Client: The target is a BFN domain-containing protein from Candidatus Rokubacteria bacterium.

Target sequence: MDAPVSSKAAPAKMVHFLADLLTELRVPGTLVAVEVEDASYRVTLALAERGLAVYPLSAWDVSRSLRGDPAAREALGRTLARLVAGTAG

Starting antibody Fv, heavy (HC) and light (LC) chains each numbered sequentially: VH: QVQLQQSGAEVMKPGASVKISCKGTGYTFTDYNIEWVKQRPGHGLERIGEIFPVYGIANYNEKFRGKATFTADKSSKTAYMQLSSLTSEDSAVYYCARVNRGITGMDYWGQGTSVTVSS VL: DVLMTQTPLSLPVSLGDQASISCRSSQSFVGSSGKAYVEWYLQKPGQSPKLLIYKVSNRASGVPDRFSGSGSGTDFTLKISRVEAEDLGVYYCFQYYNGKGTFGGGTKLEIK

Folding the sequences together gives this model.
């Protein structure tokens, strides 16, 4: 029995959802990869000045956004923008 | 009224750098991205990239990485684009445009800034 | 690289004609919602571009209802039901997705 890997590629629907969100909110960067790791998502963006950067998102926040909660979707978008801004610094 | 006012025409030597300004008035400047667009005669419109002025975060078309650099000054409500190592291929009209995140479109455009690179 | 191919390059019309401009993307960008982020711009001679259509089919503020956009997947169309003199100029499609944006090559709408 192999030990479980703690990180897996996210389903295509999740990748498309996050790419749509980044597109609509004009969050800087290009989504390259999404991985699932326990209670979080690891979102990899290609950034103009840094190459690849990885940002954690709460699985709870993502789940609420996927279920169509408009406030959760907006909050997730603001979280992504703030995380990207904090590392651009 | 929303208005984007760009700096005036520039005539530059090859190898020099130029900095173009774009001042946004009539709206909350930090709420909108600024897109930069190039138009050479006979080549149509070409996207250079965008800046989010609140944090000064930019995203560039790969063709312009190392050529264009975006900055913004929140207090003067002005976005800037610097073009480095100018060649004749950089001779063009450059537009700034406001990106409305609600529609994801460039809803207001500046008047354009002509840059001419002469030998 | 995503390419946006516009046809025709030049579209001569008589005033009052219907006009149709096509834009084809080399890749389909369809998100989880089925949305596409395609825009149309008009650049009149000597002027800056102006937004006509966003998100495939939505008219921007102040745009007459004779302009309509449609399409899905990789194929998008701008139609003008009855061309007026103020509609002459160069039309550009534009697609933005995931931090990348590309203009089509343009279509010049001109009088026969």
């Amino acid at each position: 029995m192999d030990a479980p890997v703690s990180s897996k590629a996210a389903p295509a629907k999740m990748v498309h959802f996050l790419a749509d969100l980044l597109t609509e909110l004009r969050v800087p960067g290009t989504l390259v990869a999404v991985e699932v790791e326990d209670a979080s998502y690891r979102v990899t963006l290609a950034l103009a000045e840094r190459g690849l950067a990885v940002y954690p998102l709460s699985a709870w926040d993502v789940s609420r956004s996927l279920r169509g909660d408009p406030a959760a979707r907006e909050a997730l978008g603001r979280t992504l923008a703030r995380l990207v801004a904090g590392t651009a610094g | 009224q929303v208005q984007l006012q760009q700096s005036g025409a520039e005539v530059m030597k090859p190898g020099a750098s130029v900095k173009i300004s774009c001042k946004g008035t009539g709206y909350t400047f930090t709420d909108y991205n600024i897109e930069w667009v190039k138009q050479r005669p006979g080549h149509g419109l070409e996207r250079i990239g965008e800046i989010f002025p609140v944090y000064g975060i930019a995203n560039y078309n790969e063709k312009f990485r190392g050529k264009a650099t975006f900055t913004a000054d929140k207090s003067s409500k002005t976005a800037y684009m610097q073009l480095s190592s100018l060649t004749s291929e950089d001779s063009a009209v450059y537009y700034c445009a406001r990106v409305n995140r609600g529609i994801t479109g460039m809803d207001y455009w500046g008047q354009g800034t002509s840059v001419t690179v002469s030998s | 690289d995503v390419l946006m191919t516009q046809t025709p390059l030049s579209l001569p019309v008589s005033l009052g004609d219907q006009a149709s401009i096509s834009c084809r993307s080399s890749q389909s960008f369809v998100g989880s919602s089925g949305k596409a982020y395609v825009e149309w711009y008009l650049q009149k001679p000597g002027q800056s571009p102006k937004l006509l259509i966003y998100k495939v089919s939505n008219r921007a503020s102040g745009v007459p209802d004779r302009f309509s956009g449609s399409g899905s997947g990789t194929d998008f169309t701008l139609k003008i039901s009855r061309v007026e003199a103020e509609d002459l100029g160069v039309y550009y499609c534009f697609q933005y997705y995931n931090g990348k944006g590309t203009f089509g090559g343009g279509t010049k709408l001109e009088i026969k």

Consultant: All structures and binding effects here are computed estimates, untested by experiment.

Client: Good or bad for predicted binding: LC S33R?

Consultant: Neither. Serine only grazes target D20, and so does arginine, which forms no salt bridge despite its positive charge. The starting design remains the parent sequence.

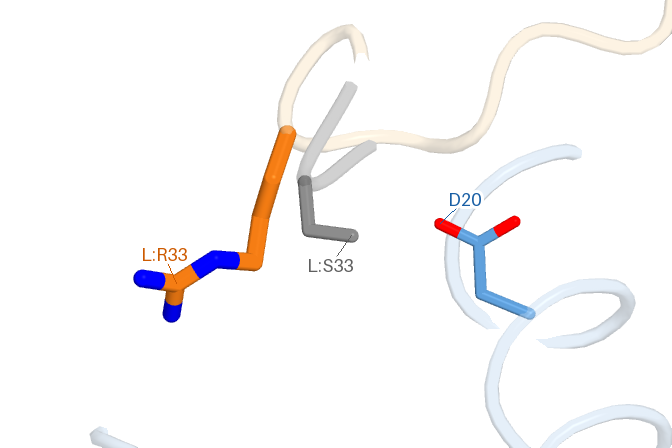
LC S33R beside target D20, with the old side chain gray, the new one orange and target residues blue. Dashes in these pictures mark polar contacts in a single prediction; the text goes by what most predictions agree on, which may be fewer bonds.

Client: Tell me whether HC N33D with HC Y55W affects binding.

Consultant: It seems to: predicted binding weakens. HC N33 hydrogen-bonds to the backbone of target R26, and aspartate loses that bond. Tryptophan keeps the tyrosine's packing on target A85 and adds A81. The lost bond may outweigh that gain, but the replacements aren't separated.

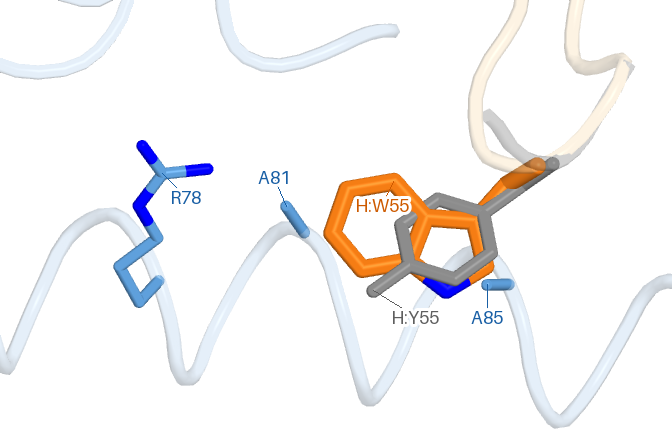
HC Y55W with target R78, A81 and A85.

Client: Does the LC Y97W candidate bind less or more avidly than the parent sequence?

Consultant: More avidly, by prediction. Tyrosine lies against target A19, D20 and T23 and hydrogen-bonds to D20. Tryptophan gives up that bond but extends the packing to target H16, while LC Y37 switches its hydrogen bond from target E24 to D20. Broader coverage of this helix probably helps. This becomes the parent sequence.

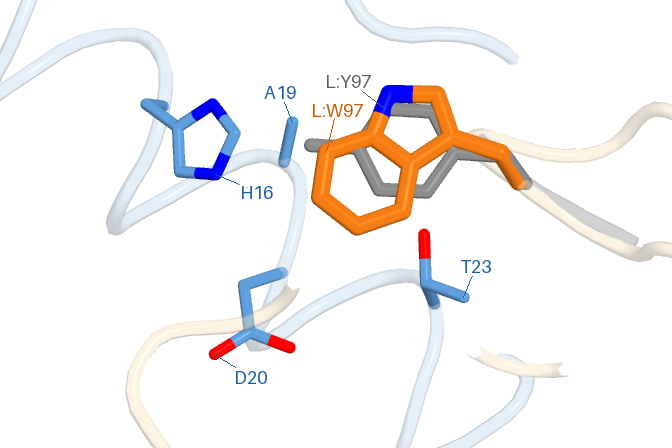
LC Y97W with target H16, A19, D20 and T23.

Client: How would you characterise the impact of HC N33Y with LC Y96F on the bound state?

Consultant: The modelled complex is destabilised. Phenylalanine preserves the tyrosine's packing on target T23 and R26, while HC Y33 rests against R26 without asparagine's backbone hydrogen bond. That bond is again a suspect, though the missing LC hydroxyl could also matter.

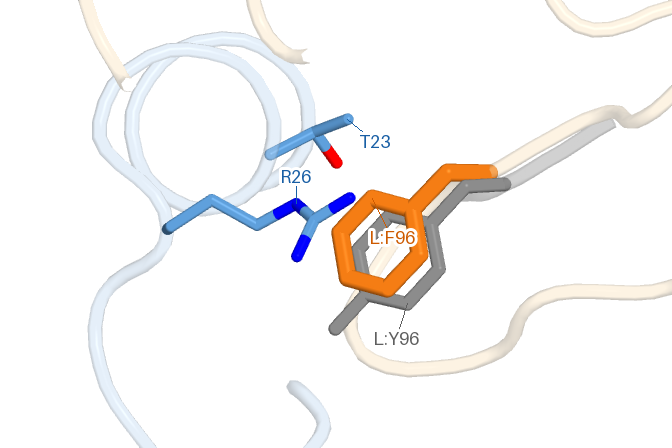
LC Y96F with target T23 and R26.

Client: Does the binder bind better with HC E50G and LC G31L?

Consultant: No, it is predicted to bind far worse, and no reliable complex emerges. In the parent sequence, HC E50 forms a salt bridge with target R26, while LC G31 only brushes target H16 and D20. Removing the salt bridge is a plausible cause, though leucine may contribute.

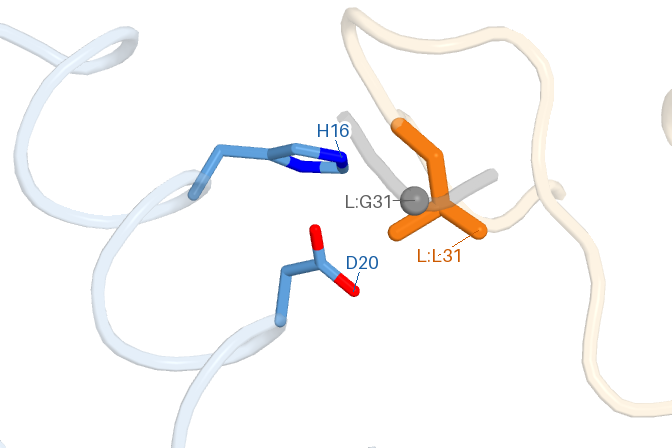
LC G31L laid onto the earlier design's pose, with target H16 and D20.

Client: Good or bad: LC Y96R with LC G99R?

Consultant: Very bad, the prediction says, leaving the binding arrangement uncertain. LC Y96 normally lies against target T23 and R26, and LC G99 skims target G29 and T30. Losing the ring and adding positive charge near R26 could both hurt.

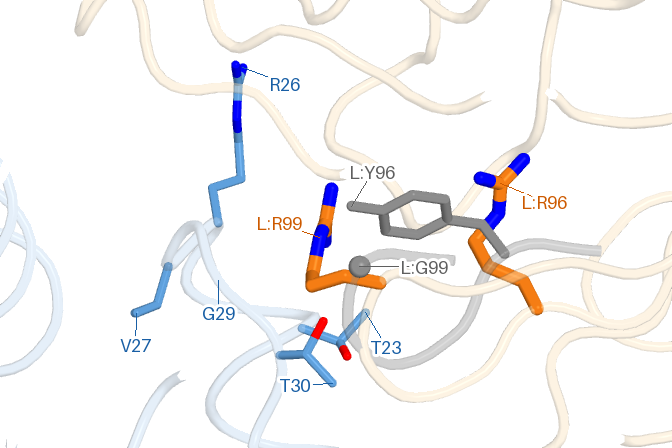
LC Y96R and G99R with target T23, R26, V27, G29 and T30.

Client: Tell me whether LC N98Q affects binding.

Consultant: It seems to: computed binding weakens. Glutamine keeps asparagine's hydrogen bonds to target T23, T30 and L31 and adds packing on A19. However, LC W97 loses target H16 and HC Y60 loses target A48, so the longer side chain may shift the fit.

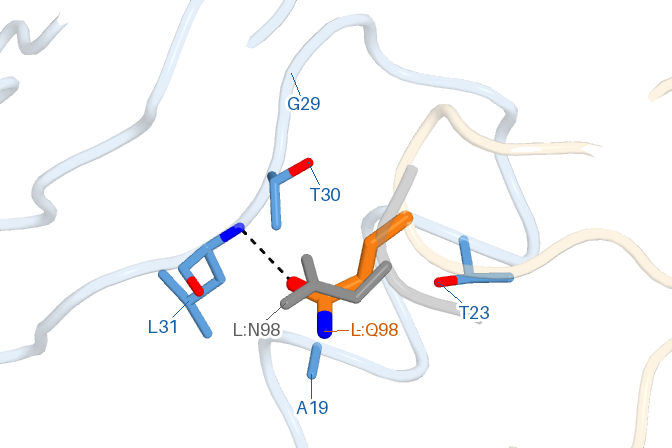
LC N98Q with target A19, T23, G29, T30 and L31.

Client: Is binding less or more avid with LC Y96K?

Consultant: Much less avid in the prediction, with no dependable pose. This replacement stands alone, so swapping the tyrosine against target T23 and R26 is enough for the damage. A flexible, positive lysine probably makes a poor neighbour for that arginine.

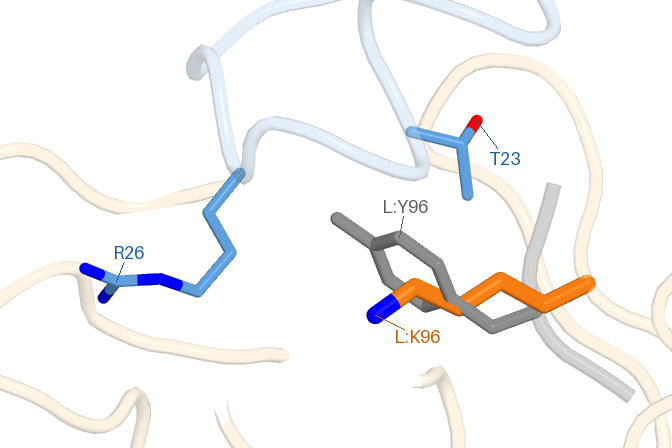
LC Y96K with target T23 and R26.

Client: How do HC G102A and LC Y96G together affect the bound state?

Consultant: It is predicted to be greatly destabilised, with no trustworthy arrangement. HC G102 has no lasting target contact, while glycine at LC 96 removes the ring against target T23 and R26. That suggests the packing matters apart from charge, although alanine could also disturb the HC loop.

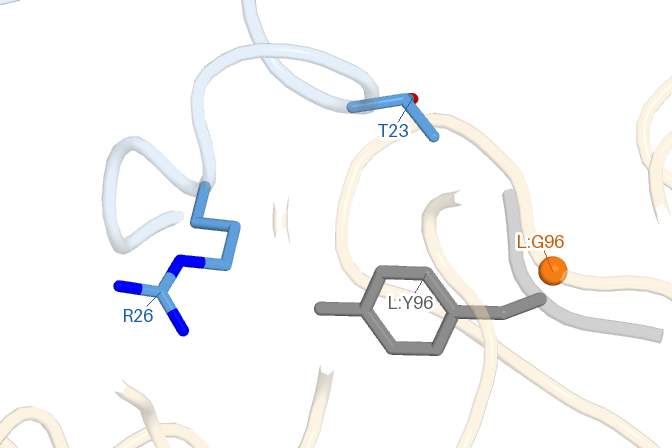
LC Y96G with target T23 and R26.

Client: Does the binder bind better with LC Y37T?

Consultant: No, worse, as modelled. Tyrosine spans target D20, T23 and E24 and hydrogen-bonds to D20. Threonine reaches only T23. LC W97 gains a hydrogen bond to target D20 but stops packing there, which apparently doesn't compensate.

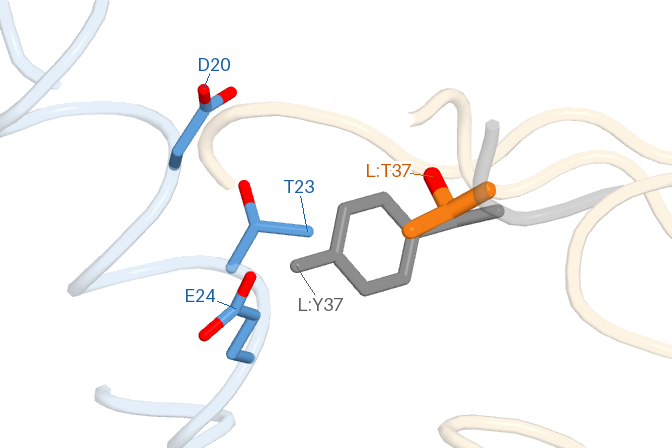
LC Y37T with target D20, T23 and E24.

Client: Good or bad: HC I103H?

Consultant: Neither, by prediction. Isoleucine and histidine both lack a steady target contact, which probably explains the tolerance. The parent sequence still carries only LC Y97W.

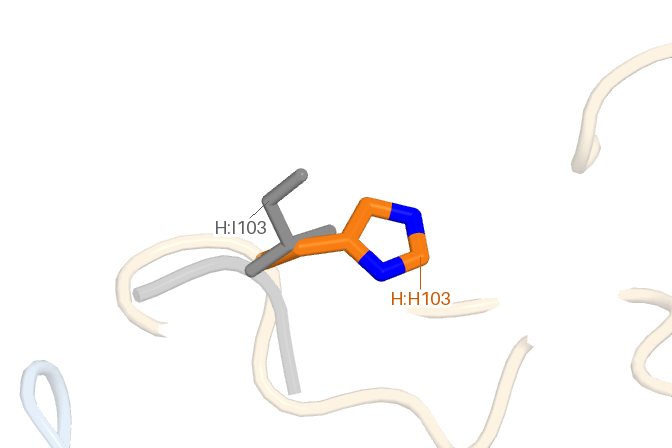
HC I103H, with no target residue near enough to draw.

Client: Tell me whether HC T30D with HC F52W affects binding.

Consultant: It seems to: predicted binding improves. Phenylalanine packs only on target P28, whereas tryptophan also covers V27, R78 and A81, linking that loop to a helix. HC 30 makes no steady contact before or after. The larger ring is the likelier explanation, but it isn't isolated. Both replacements enter the parent sequence.

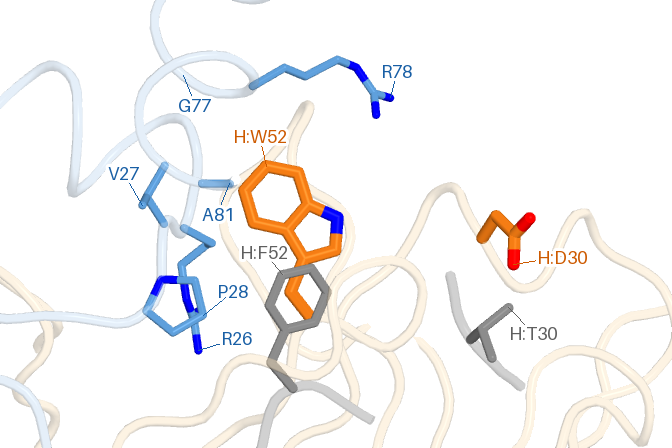
HC F52W and T30D with target R26, V27, P28, G77, R78 and A81.

Client: Does the LC K100D candidate bind less or more avidly?

Consultant: Far less avidly, the prediction indicates. Lysine merely grazes target T30, and aspartate has no steady contact, so local contacts don't explain the drop. HC I57, N59 and Y60 lose packing on target V84, P28 and A48 respectively, hinting that the charge reversal acts indirectly.

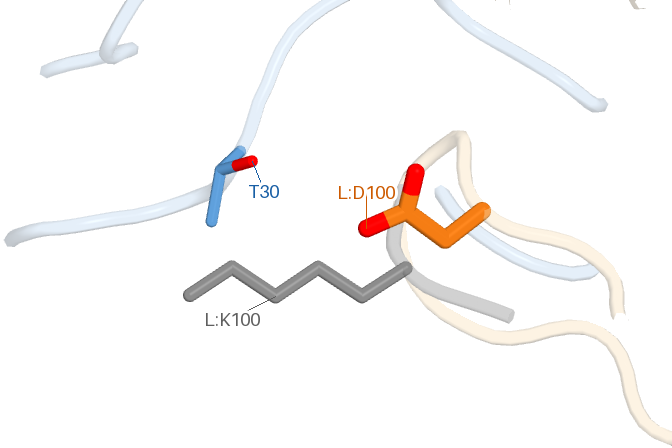
LC K100D with target T30.

Client: What is the impact of LC Y37L on the bound state?

Consultant: The modelled complex is strongly destabilised. Like threonine, leucine keeps only target T23, losing D20 and E24. LC V30 also loses its backbone hydrogen bond to target H16. Hydrophobicity alone seems no substitute for tyrosine's reach and hydroxyl.

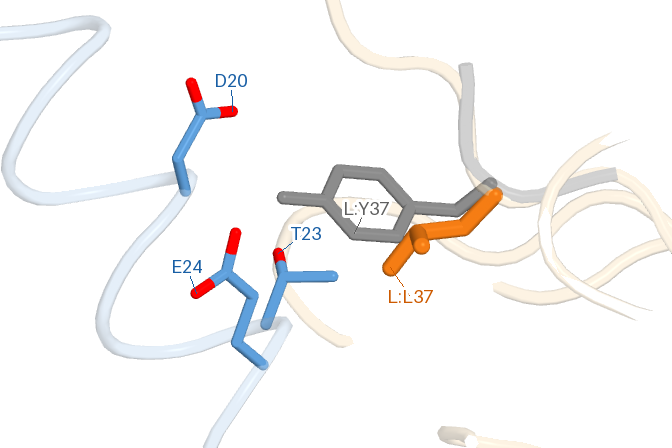
LC Y37L with target D20, T23 and E24.

Client: Does the binder bind better with HC N59A?

Consultant: No, predicted binding is about the same. Asparagine touches target P28 and G29, and alanine keeps P28, so the G29 contact appears dispensable. The parent sequence retains asparagine.

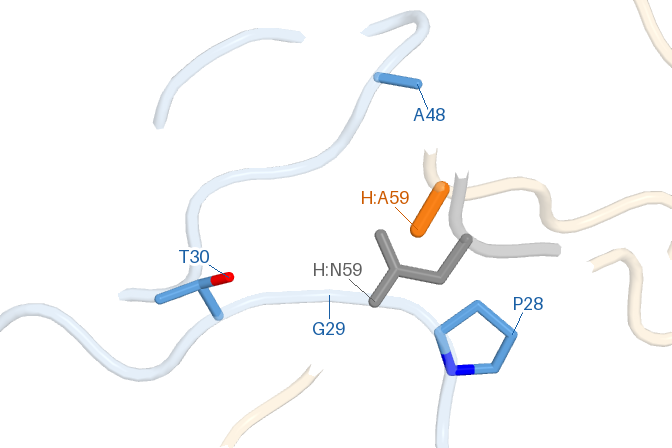
HC N59A with target P28, G29, T30 and A48.

Client: Good or bad: HC A58F?

Consultant: Good, according to the prediction. Alanine hardly reaches target P28 and A48, whereas phenylalanine packs against target E49. HC N59 also gains a hydrogen bond to the target A48 backbone, and HC Y55 settles against target R78. The ring plausibly extends the interface and helps seat its loop. It joins the parent sequence.

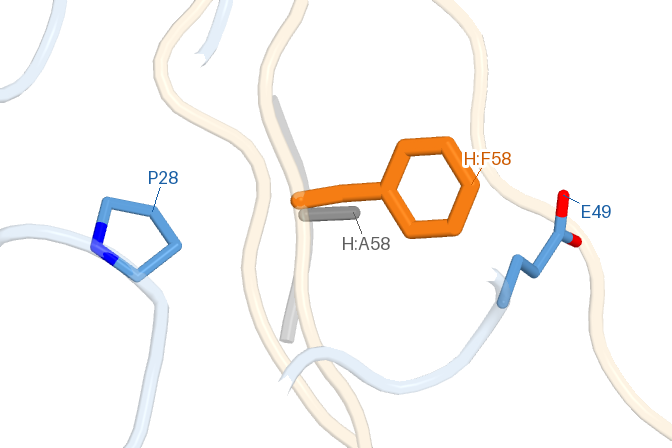
HC A58F with target P28 and E49.

Client: Tell me whether LC G31L alone affects binding.

Consultant: It seems to: computed binding weakens. Leucine packs on target D20, which glycine only brushes, but HC D31 loses its salt bridge to target R78, and HC Y55 loses its hydrogen bond and packing there. The added bulk may tilt the binder. The larger drop alongside HC E50G suggests that glutamate matters too, though the parent sequences differ.

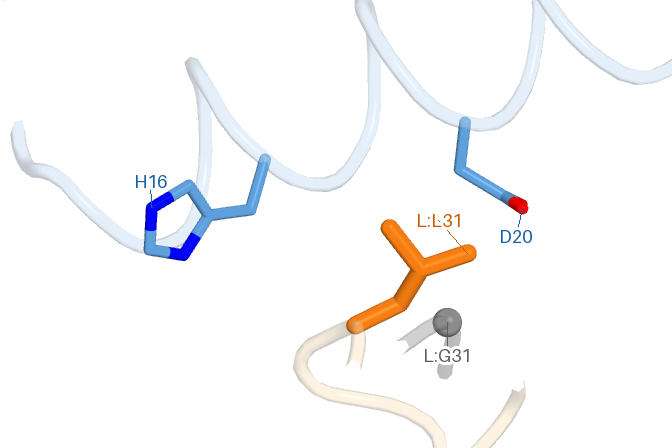
LC G31L with target H16 and D20.

Client: Is binding less or more avid with LC V30Y?

Consultant: About equally avid, by prediction. Both residues hydrogen-bond to target H16 through their own backbone, so the side chain probably matters little. Valine stays.

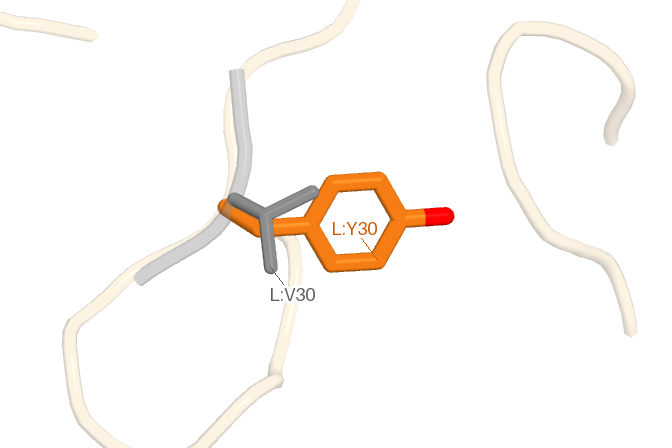
LC V30Y, with no target residue near enough to draw.

Client: Which design is best overall?

Consultant: The one carrying LC Y97W with HC T30D, F52W and A58F. It is predicted to bind far better than the starting design, with a confidently modelled interface.

Final sequence: VH: QVQLQQSGAEVMKPGASVKISCKGTGYTFDDYNIEWVKQRPGHGLERIGEIWPVYGIFNYNEKFRGKATFTADKSSKTAYMQLSSLTSEDSAVYYCARVNRGITGMDYWGQGTSVTVSS VL: DVLMTQTPLSLPVSLGDQASISCRSSQSFVGSSGKAYVEWYLQKPGQSPKLLIYKVSNRASGVPDRFSGSGSGTDFTLKISRVEAEDLGVYYCFQYWNGKGTFGGGTKLEIK

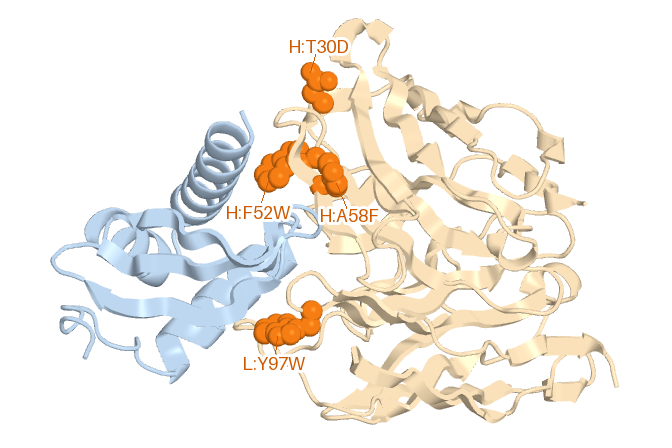
The whole final complex, with the target pale blue, the binder pale orange and side chains that differ from the start as orange spheres.

Client: What does this target want from a binder?

Consultant: The predictions favor surrounding target R26 with acidic partners at HC E35 and E50, a backbone hydrogen bond from HC N33, and an aromatic ring at LC Y96. Along the target helix from H16 to E24, they favor broad aromatics: tryptophan at LC 97 and tyrosine, with its hydroxyl, at LC 37. Asparagine fits better than glutamine at LC 98, beside target T30 and L31.

They also favor phenylalanine at HC 58 against target E49, and tryptophan at HC 52 between target P28 and A81, though that gain comes paired with HC T30D. Target R78 is met by HC D31 and Y55.

They argue against positive charge or loss of the ring at LC 96, smaller non-aromatic residues at LC 37, leucine at LC 31 and aspartate at LC 100, and, less certainly, against replacing HC N33 or E50. The replacements tried at LC 30, LC 33, HC 59 and HC 103 make little predicted difference.